Reshaping a minibinder against a Bacillota RNA helicase

The binder covered a largely nonpolar surface, built from strands, loops and one helix, on an RNA helicase from Bacillota, or possibly one domain of it. The structures and binding changes described here all came from computation, not experiment.

Target sequence: MKRLKIMLDFISGPLWKDVFDTQKKELVTGIEVVDNDEYLQKINEEIQALYSFYYKINYNNEPVYFDKKQERLDKEKMLDLLGRLIDRINEINDGSFVIDDRETERIRNL

Starting binder, 77 residues: GREEELLFMQEAAEPFEKYAEKKGNPYFKEVLEKFKKYLADDTPEAYAKAKKYLREAISIYMEEKQGEEPEEEELNQ

Modelled complex:
């Protein structure tokens, strides 16, 4: 049974595209119903952009800074986006995978 | 988009190299060399590896920063 990891990181995730698709010549999750769903791709990019914005490169004489205050201020927005992502995944799940959500509880406790 | 991502990644190289020179961590330097190597390559696989090594560099930096001793102790001597 395939596992669909939901995890936030800089310029990556929440859907992790670690499998090379030789026909598309691009990296995908490897779960076809997820990779082919346009709504999931749009919300995935929105979450990724929001989370990546918390990282500041070359900020205040440091190579990188993570803005924890902004993440807390955005808590409800991120929960809404993650909720919409997960709801859509559940709508299209054909039984071929399970969700491994590593972020929603963390964000809820910010 | 990818163009904005690439600019951010390109901007990151110099600050991390300066940090690496100050700390002397050979593993961190190796990670940065791989980051720069893959960032220069124009394939989807190389781009994904560049992102992976940049994330690794960020992780090492933040872990090392948390492990630094408080500076206040030195000021009180």
């Amino acid at each position: 049974m395939k596992r669909l990891k939901i995890m936030l990181d800089f310029i990556s995730g929440p859907l992790w595209k670690d499998v090379f698709d030789t026909q598309k010549k691009e990296l995908v999750t490897g779960i076809e119903v997820v990779d082919n769903d346009e709504y999931l791709q749009k919300i995935n990019e929105e979450i990724q952009a929001l989370y990546s914005f918390y990282y500041k490169i070359n900020y205040n004489n440091e190579p990188v800074y993570f803005d924890k205050k902004q993440e807390r201020l955005d808590k409800e927005k991120m929960l809404d986006l993650l909720g919409r992502l997960i709801d859509r995944i559940n709508e299209i799940n054909d039984g071929s995978f399970v969700i491994d959500d590593r972020e929603t509880e963390r964000i809820r406790n910010l | 988009g990818r163009e904005e991502e690439l600019l951010f990644m390109q901007e990151a190289a110099e600050p991390f190299e300066k940090y690496a020179e100050k700390k002397g961590n050979p593993y961190f330097k190796e990670v940065l060399e791989k980051f720069k190597k893959y960032l220069a390559d124009d394939t989807p696989e190389a781009y994904a590896k560049a992102k992976k090594y940049l994330r690794e560099a960020i992780s090492i930096y933040m872990e090392e920063k948390q492990g630094e001793e408080p500076e206040e102790e030195e000021l009180n001597q």

At the start, the binder's first helix lay along target Ile11, Ile57, Asn58, Pro63 and Val64. Its third helix reached target Phe10, Phe20, Tyr55, Val64 and Phe66, among others, and formed salt bridges to target Asp9 and Glu62. Each mutant was made from, and compared with, the running best, initially this design. Below, target residues are marked as such, and all others belong to the binder.

1. On this prediction, Glu5Gln/Pro15Asp would make binding far weaker. In the first helix, Glu5 had rested against target Ile11, and Pro15 against target Asn58 and Pro63. The mutant could not be placed reliably, so its contacts were unknown. A carboxylate may suit that partly nonpolar spot poorly, but neither edit was tested alone.

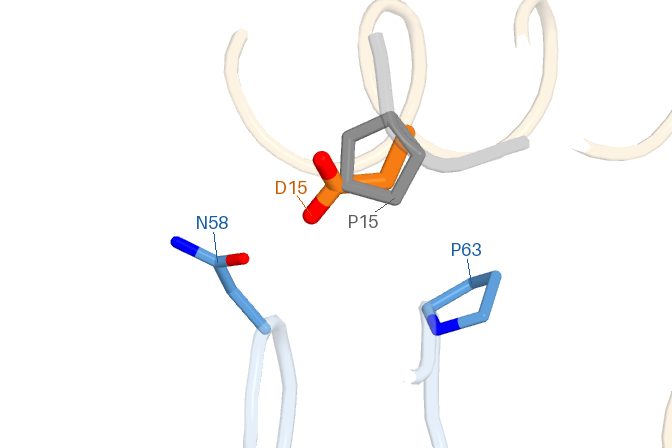
Pro15Asp near target Asn58 and Pro63, with the old side chain gray, the new one orange and target residues blue. Throughout, dashed lines are the polar contacts of just the one model drawn; some don't hold up in repeat predictions, and the text doesn't count them.

2. The Glu11Arg/Leu54Ile/Ile58Glu mutant seemingly had a far lower predicted affinity than the running best. Arg11 leaned more firmly on target Ile57, and Ile54 kept the leucine's contact with target Phe10. Ile58 had nestled among target Phe10, Tyr55 and Val64, whereas Glu58 kept only Phe10 and came close to target Asp9. An acid in a greasy site, beside a like charge, was the likeliest culprit.

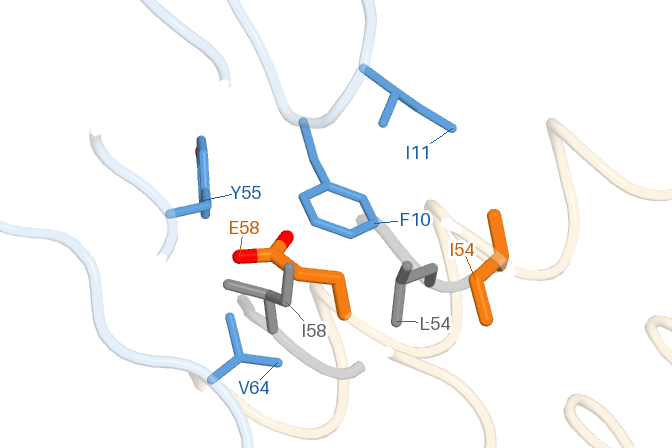
Ile58Glu and Leu54Ile with target Phe10, Ile11, Tyr55 and Val64.

3. For the Phe16Tyr mutant, the modelled interface bound far worse. Phe16, in the first helix, had covered target Pro63 and Val64, and with tyrosine no dependable arrangement emerged. The only addition was a hydroxyl, which suggests that the site lacked room or a hydrogen-bonding partner for it.

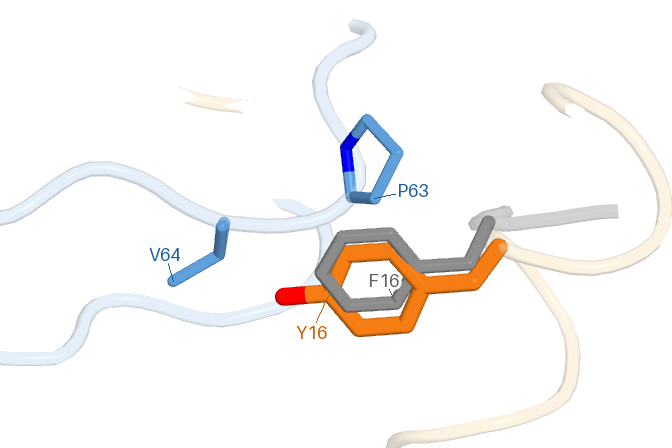
Phe16Tyr beside target Pro63 and Val64.

4. Assuming the binder acquired Ala12Leu, the complex was expected to be more stable. Ala12 had reached only target Ile57, while leucine also spanned target Pro63 and Val64, probably filling nonpolar space that a methyl group left empty. Phe8 gained contacts with target Phe10 and Ile57, and Pro44 with target Phe20, although Ile58 lost target Val64. This mutant became the running best.

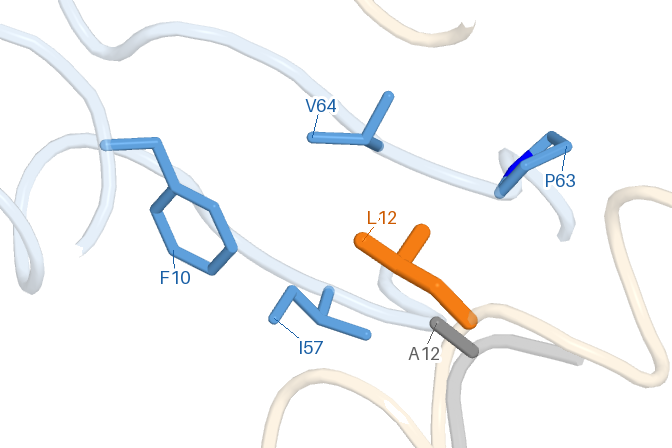
Ala12Leu among target Phe10, Ile57, Pro63 and Val64.

5. Predicted affinity following Pro15Phe/Phe16Tyr turned out far lower. Both original residues had touched target Pro63, and the mutant gave no trustworthy structure. Phe16Tyr had already been very damaging alone, so little could be learned about phenylalanine at position 15.

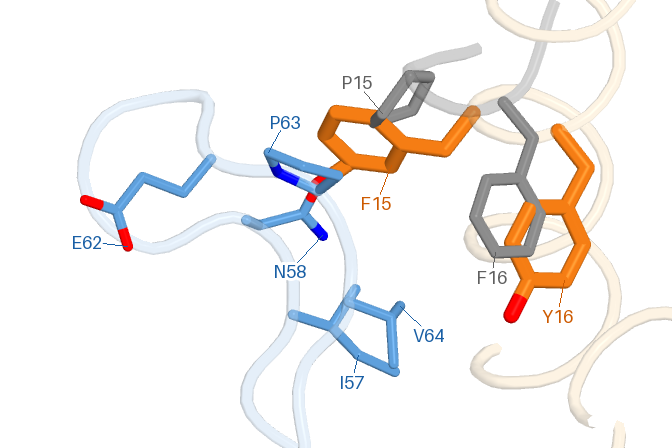
Pro15Phe and Phe16Tyr with target Ile57, Asn58, Glu62, Pro63 and Val64.

6. Glu4Arg was predicted to make binding about as strong as before. Glu4, early in the first helix, had no lasting partner, whereas the longer arginine lay against target Phe53. Arg55 also picked up target Phe10. These extra contacts brought no clear benefit, and the edit was set aside.

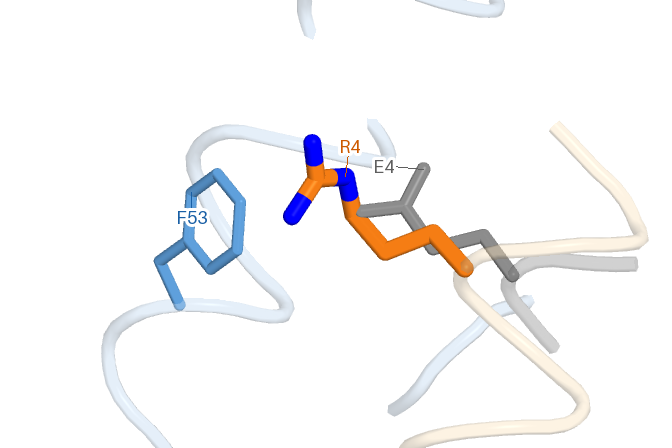
Glu4Arg next to target Phe53.

7. Compared with the running best, Leu12Tyr/Pro15Tyr/Lys65Tyr appeared to have lower affinity in the model. Tyr12 traded target Pro63 for target Phe10 and hydrogen-bonded to the backbone of target Tyr55. Tyr15 moved to target Ile57 and bonded to the backbone of target Glu62, while Tyr65 gave up the salt bridge to that glutamate and met target Pro63. The binder shifted, and Glu5 and Met9 left target Ile11. The bulky rings may have displaced it at a cost the new bonds could not repay.

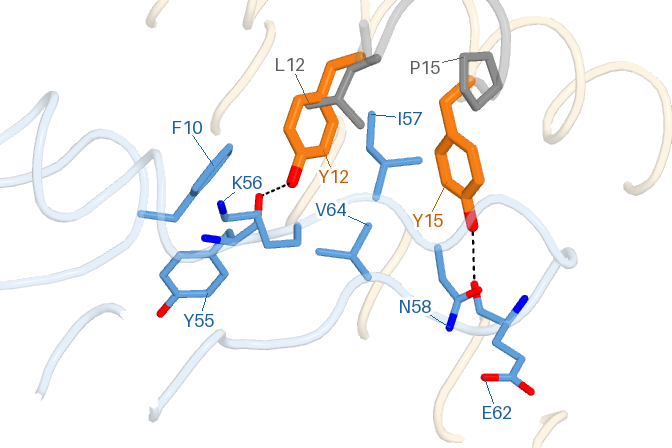
Leu12Tyr and Pro15Tyr with target Phe10, Tyr55, Ile57, Glu62 and Val64, the old binder overlaid on the new pose.

8. With Gly1Ser/Glu4Arg/Pro44Ala, the interface was computed to bind better. Ser1 grazed target Glu45, which glycine had not steadily reached, and Arg4 again found target Phe53. In the third helix, Ala44 exchanged the proline's contact with target Phe20 for light touches on target Lys25, Glu26 and Leu27. Glu4Arg alone had changed little, so the other edits or the combination presumably mattered, though the contacts did not show how. All three were carried forward.

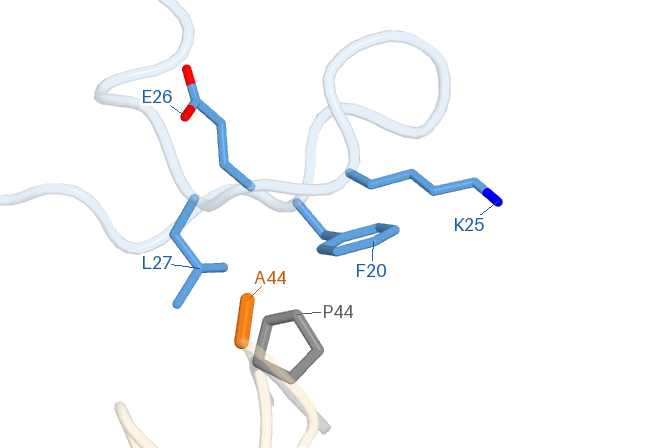
Pro44Ala near target Phe20, Lys25, Glu26 and Leu27.

9. If the binder took on Lys51Gly/Met62Phe, the complex was expected to be less stable. Lys51 had lain against target Ile11 and hydrogen-bonded to its backbone, and glycine did neither. Phe62 met the same target residues as methionine: Tyr55, Val64, Tyr65 and Phe66. Glu11 also lost a backbone hydrogen bond to target Asn58. A rigid ring might fit less well than flexible methionine, but this mutant could not separate the edits.

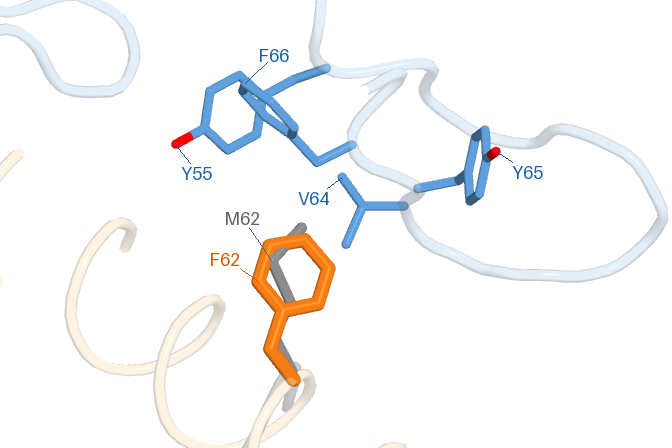
Met62Phe against target Tyr55, Val64, Tyr65 and Phe66.

10. After Ala48Ile, computed affinity came out lower. Ala48, in the third helix, had only brushed target Leu27, while isoleucine pressed against target Phe20, Glu26 and Leu27. Meanwhile Arg55 lost target Trp16, and Glu11 lost its bond to target Asn58. The branched side chain may have acted as a wedge, gaining local contact while disturbing the fit elsewhere.

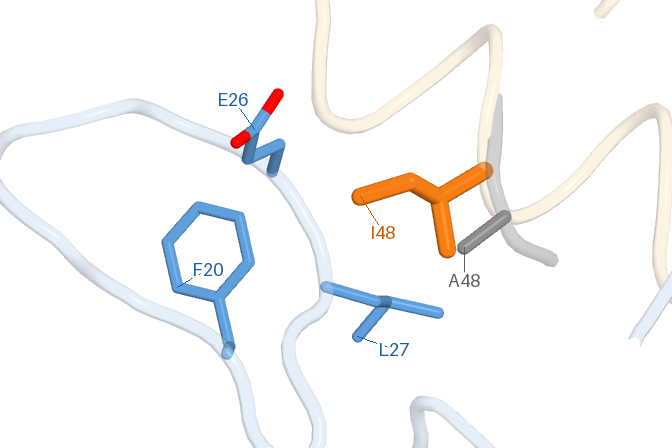
Ala48Ile beside target Phe20, Glu26 and Leu27.

11. By this prediction, Pro15Gln/Ile58Leu would leave binding much the same. Gln15 kept target Pro63 and added target Asn58, and Leu58 kept target Phe10 and Tyr55 and added target Val64. However, Phe8 withdrew from target Phe10, Ile11 and Ile57, so gains and losses may have cancelled. A neutral amide at 15 and another aliphatic residue at 58 seemed tolerable, but were not kept.

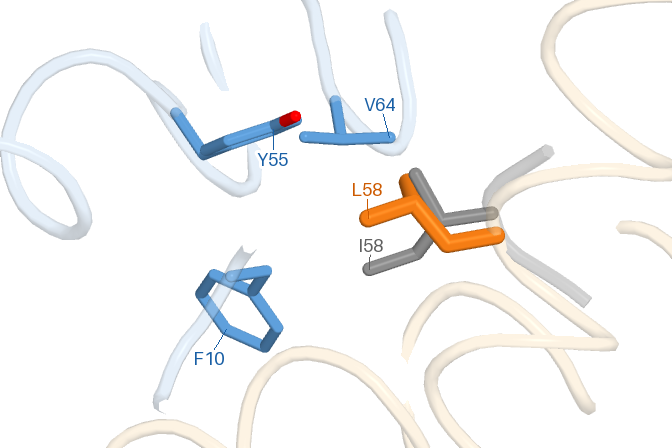
Ile58Leu with target Phe10, Tyr55 and Val64.

12. The modelled affinity of Phe16Trp/Tyr61His/Lys65Ser seemed far below that of the running best. Trp16 and His61 still touched target Pro63 and Val64, as their predecessors had. His61 and Ser65 hydrogen-bonded to target Glu62, but the lysine's salt bridge was gone, and Phe8 lost target Ile11 and Phe53. An oversized ring at 16 would fit the tyrosine result, although the other edits may have shared the blame.

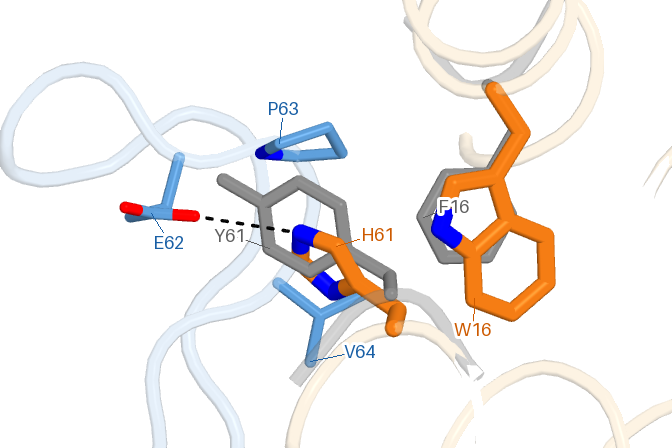
Tyr61His and Phe16Trp with target Glu62, Pro63 and Val64.

13. For Glu5Asn/Phe8Leu, the predicted interface bound better. Asn5 kept the glutamate's contact with target Ile11 and added hydrogen bonds to that residue's backbone and to target Gln48. Leu8 retained target Phe10, Ile11 and Phe53 but released target Ile57, which Glu11 now contacted. Arg4 gained a hydrogen bond to target Gln48 and a contact with target Ala49. A short amide and a smaller hydrophobic residue may together have let the first helix seat better. This pair entered the running best.

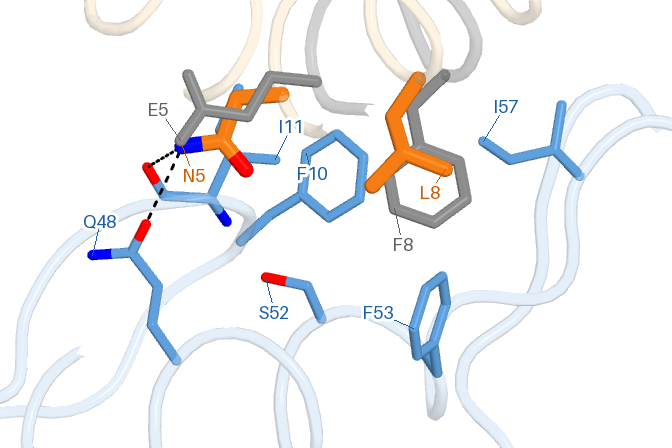
Phe8Leu and Glu5Asn among target Phe10, Ile11, Gln48, Ser52, Phe53 and Ile57.

14. Given Glu11Lys, the complex was expected to be about as stable as before. Both side chains rested on target Ile57. Since reversing the charge changed so little, the contact probably relied on the carbon stem they share. Glu11 stayed.

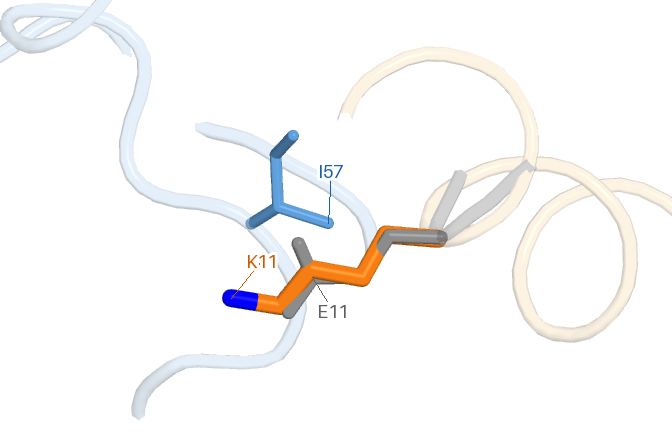
Glu11Lys alongside target Ile57.

15. Predicted affinity following Arg4Glu/Tyr38Phe/Ala48Ile proved lower. Arg4 by now formed a salt bridge with target Glu45 as well as contacting target Gln48, Ala49 and Phe53, and glutamate kept none of this. Position 38, in the second helix, stayed clear of the target, while Ile48 again pressed on target Phe20 and Leu27. Asn5 lost its backbone bond to target Ile11. Because Ala48Ile had hurt alone, the charge reversal's share was uncertain.

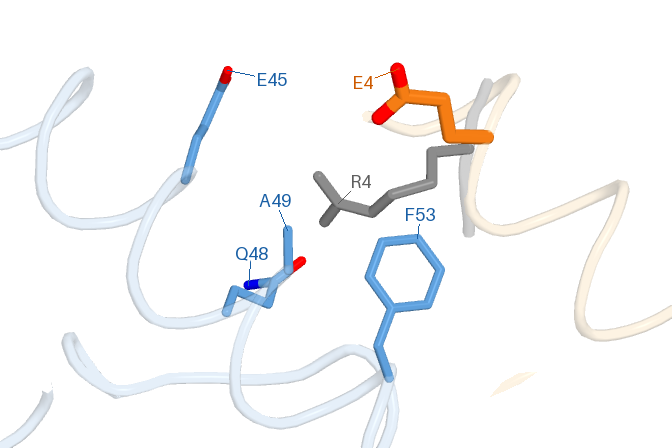
Arg4Glu with target Glu45, Gln48, Ala49 and Phe53.

16. According to the model, Ser1Lys/Phe16Trp/Lys65Leu would make binding far weaker. Lys1 lacked the backbone hydrogen bond that Ser1 now made to target Glu45, Trp16 kept target Pro63 but lost target Val64, and Leu65 dropped an already faint contact with target Glu62. Arg4 and Asn5 each lost a hydrogen bond too. Every mutant that enlarged Phe16 had fared very badly, pointing to a tight site there.

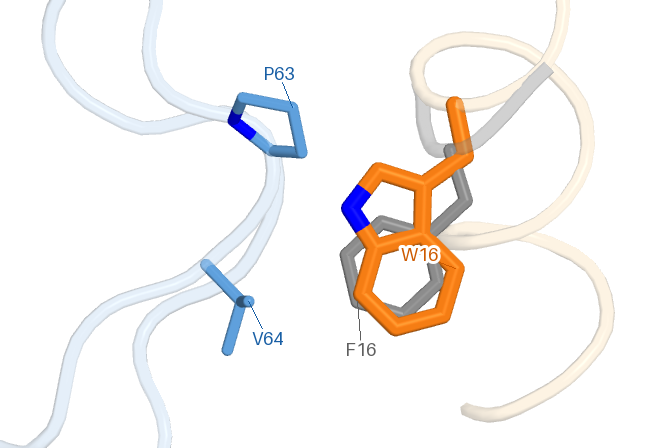
Phe16Trp near target Pro63 and Val64.

17. Met9Val/Ala44Gln apparently had lower computed affinity than the running best. Met9 had lain against target Ile11, which the shorter valine scarcely reached. Gln44 skimmed target Lys25 and Glu26 but no longer target Phe20 or Leu27. Both Asn5 and Lys51 lost their bonds to the backbone of target Ile11, so loosening around that residue was a plausible cause, though neither edit was isolated.

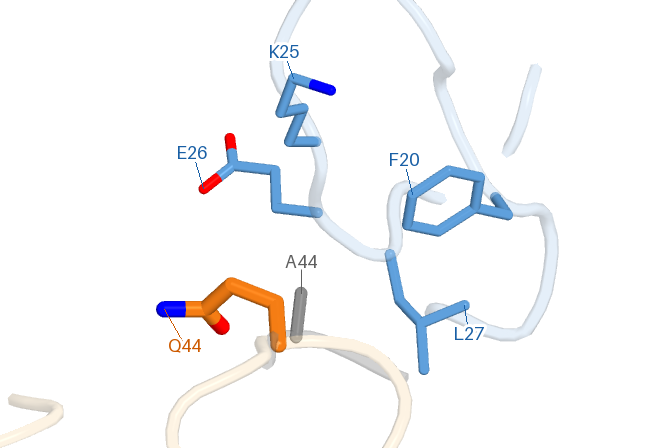
Ala44Gln by target Phe20, Lys25, Glu26 and Leu27.

18. With Lys51Gly/Glu68Asp/Gln77Asn, the modelled interface bound about equally well. Gly51 gave up the hydrogen bond to target Ile11 and kept only a glancing contact, while Leu12 gained target Phe10. Positions 68 and 77, toward the binder's tail, had no lasting target contact before or after. Asn5, which bonded to the same target residue, may have made the lysine dispensable. The edits were not kept.

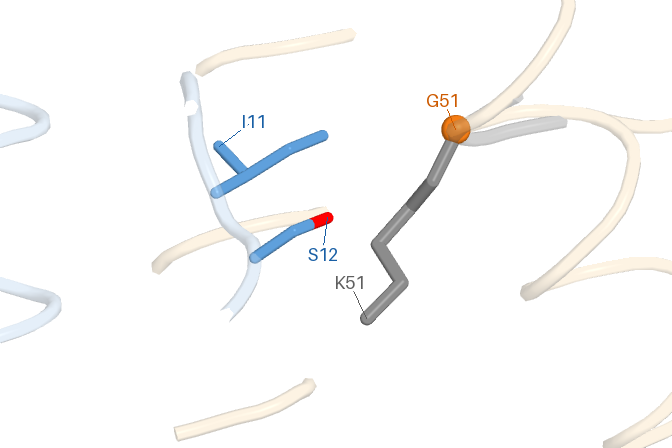
Lys51Gly beside target Ile11 and Ser12.

19. Supposing the binder acquired Gly24Pro/Lys51Gly, the complex was predicted to be about as stable as before. Position 24 lay in a loop that held no steady contact with the target, and Gly51 again only grazed target Ile11. This repeat hinted that Met62Phe drove the loss in mutant 9, although the surrounding sequence had since changed. The running best stood.

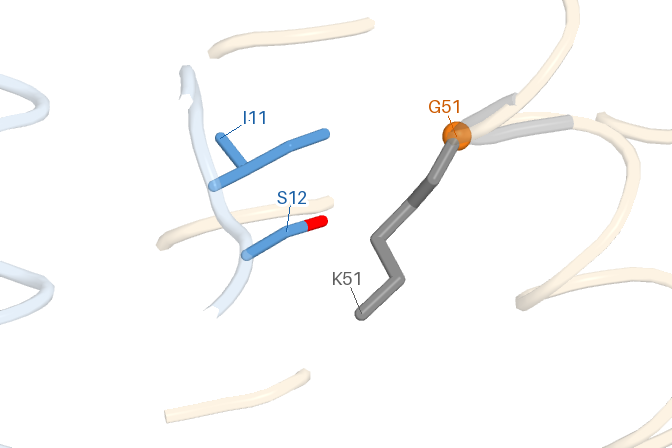
Lys51Gly with target Ile11 and Ser12.

The best design overall was mutant 13, carrying Gly1Ser/Glu4Arg/Glu5Asn/Phe8Leu/Ala12Leu/Pro44Ala. It was predicted to bind far better than the starting design, and its interface was modelled with confidence.

Final binder: SRERNLLLMQELAEPFEKYAEKKGNPYFKEVLEKFKKYLADDTAEAYAKAKKYLREAISIYMEEKQGEEPEEEELNQ

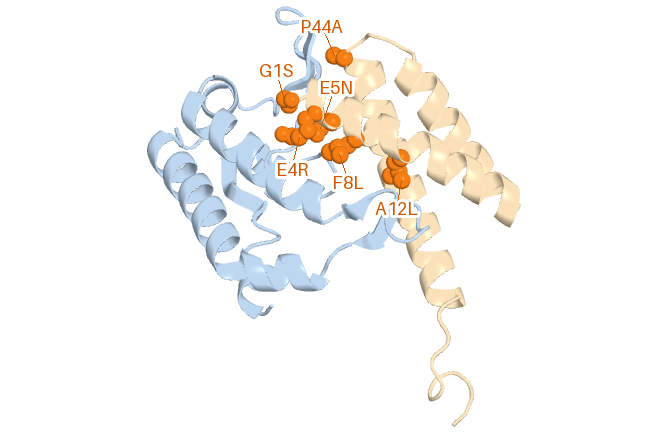
The whole final complex, with the target pale blue, the binder pale orange and the side chains that differ from the start as orange spheres.

For this target, the predictions favored well-fitted nonpolar side chains at the center of the interface. Leu12 and Phe16 covered target Pro63 and Val64, with Leu12 also reaching target Ile57, while Leu8 and Met9 flanked target Ile11. From the third helix, Leu54, an aliphatic residue at 58, Tyr61 and Met62 covered the surface running from target Phe10 to target Phe66.

Around that core, they favored a design with polar groups that had partners within reach: Ser1, Arg4 and Asn5 toward target Glu45, Gln48 and the Ile11 backbone. Arg55, never varied, paired with target Asp9 and Ser12. Position 11 accepted either charge, and Lys51 appeared optional in the final design.

The clearest things to avoid were a ring larger than phenylalanine at 16 and a bulky branched residue in place of Ala48. On weaker evidence from combined edits, the predictions also disfavored acids at 4, 15 and 58, tyrosines crowded at 12 and 15, a ring at 62, and a shorter residue at 9 paired with a longer one at 44.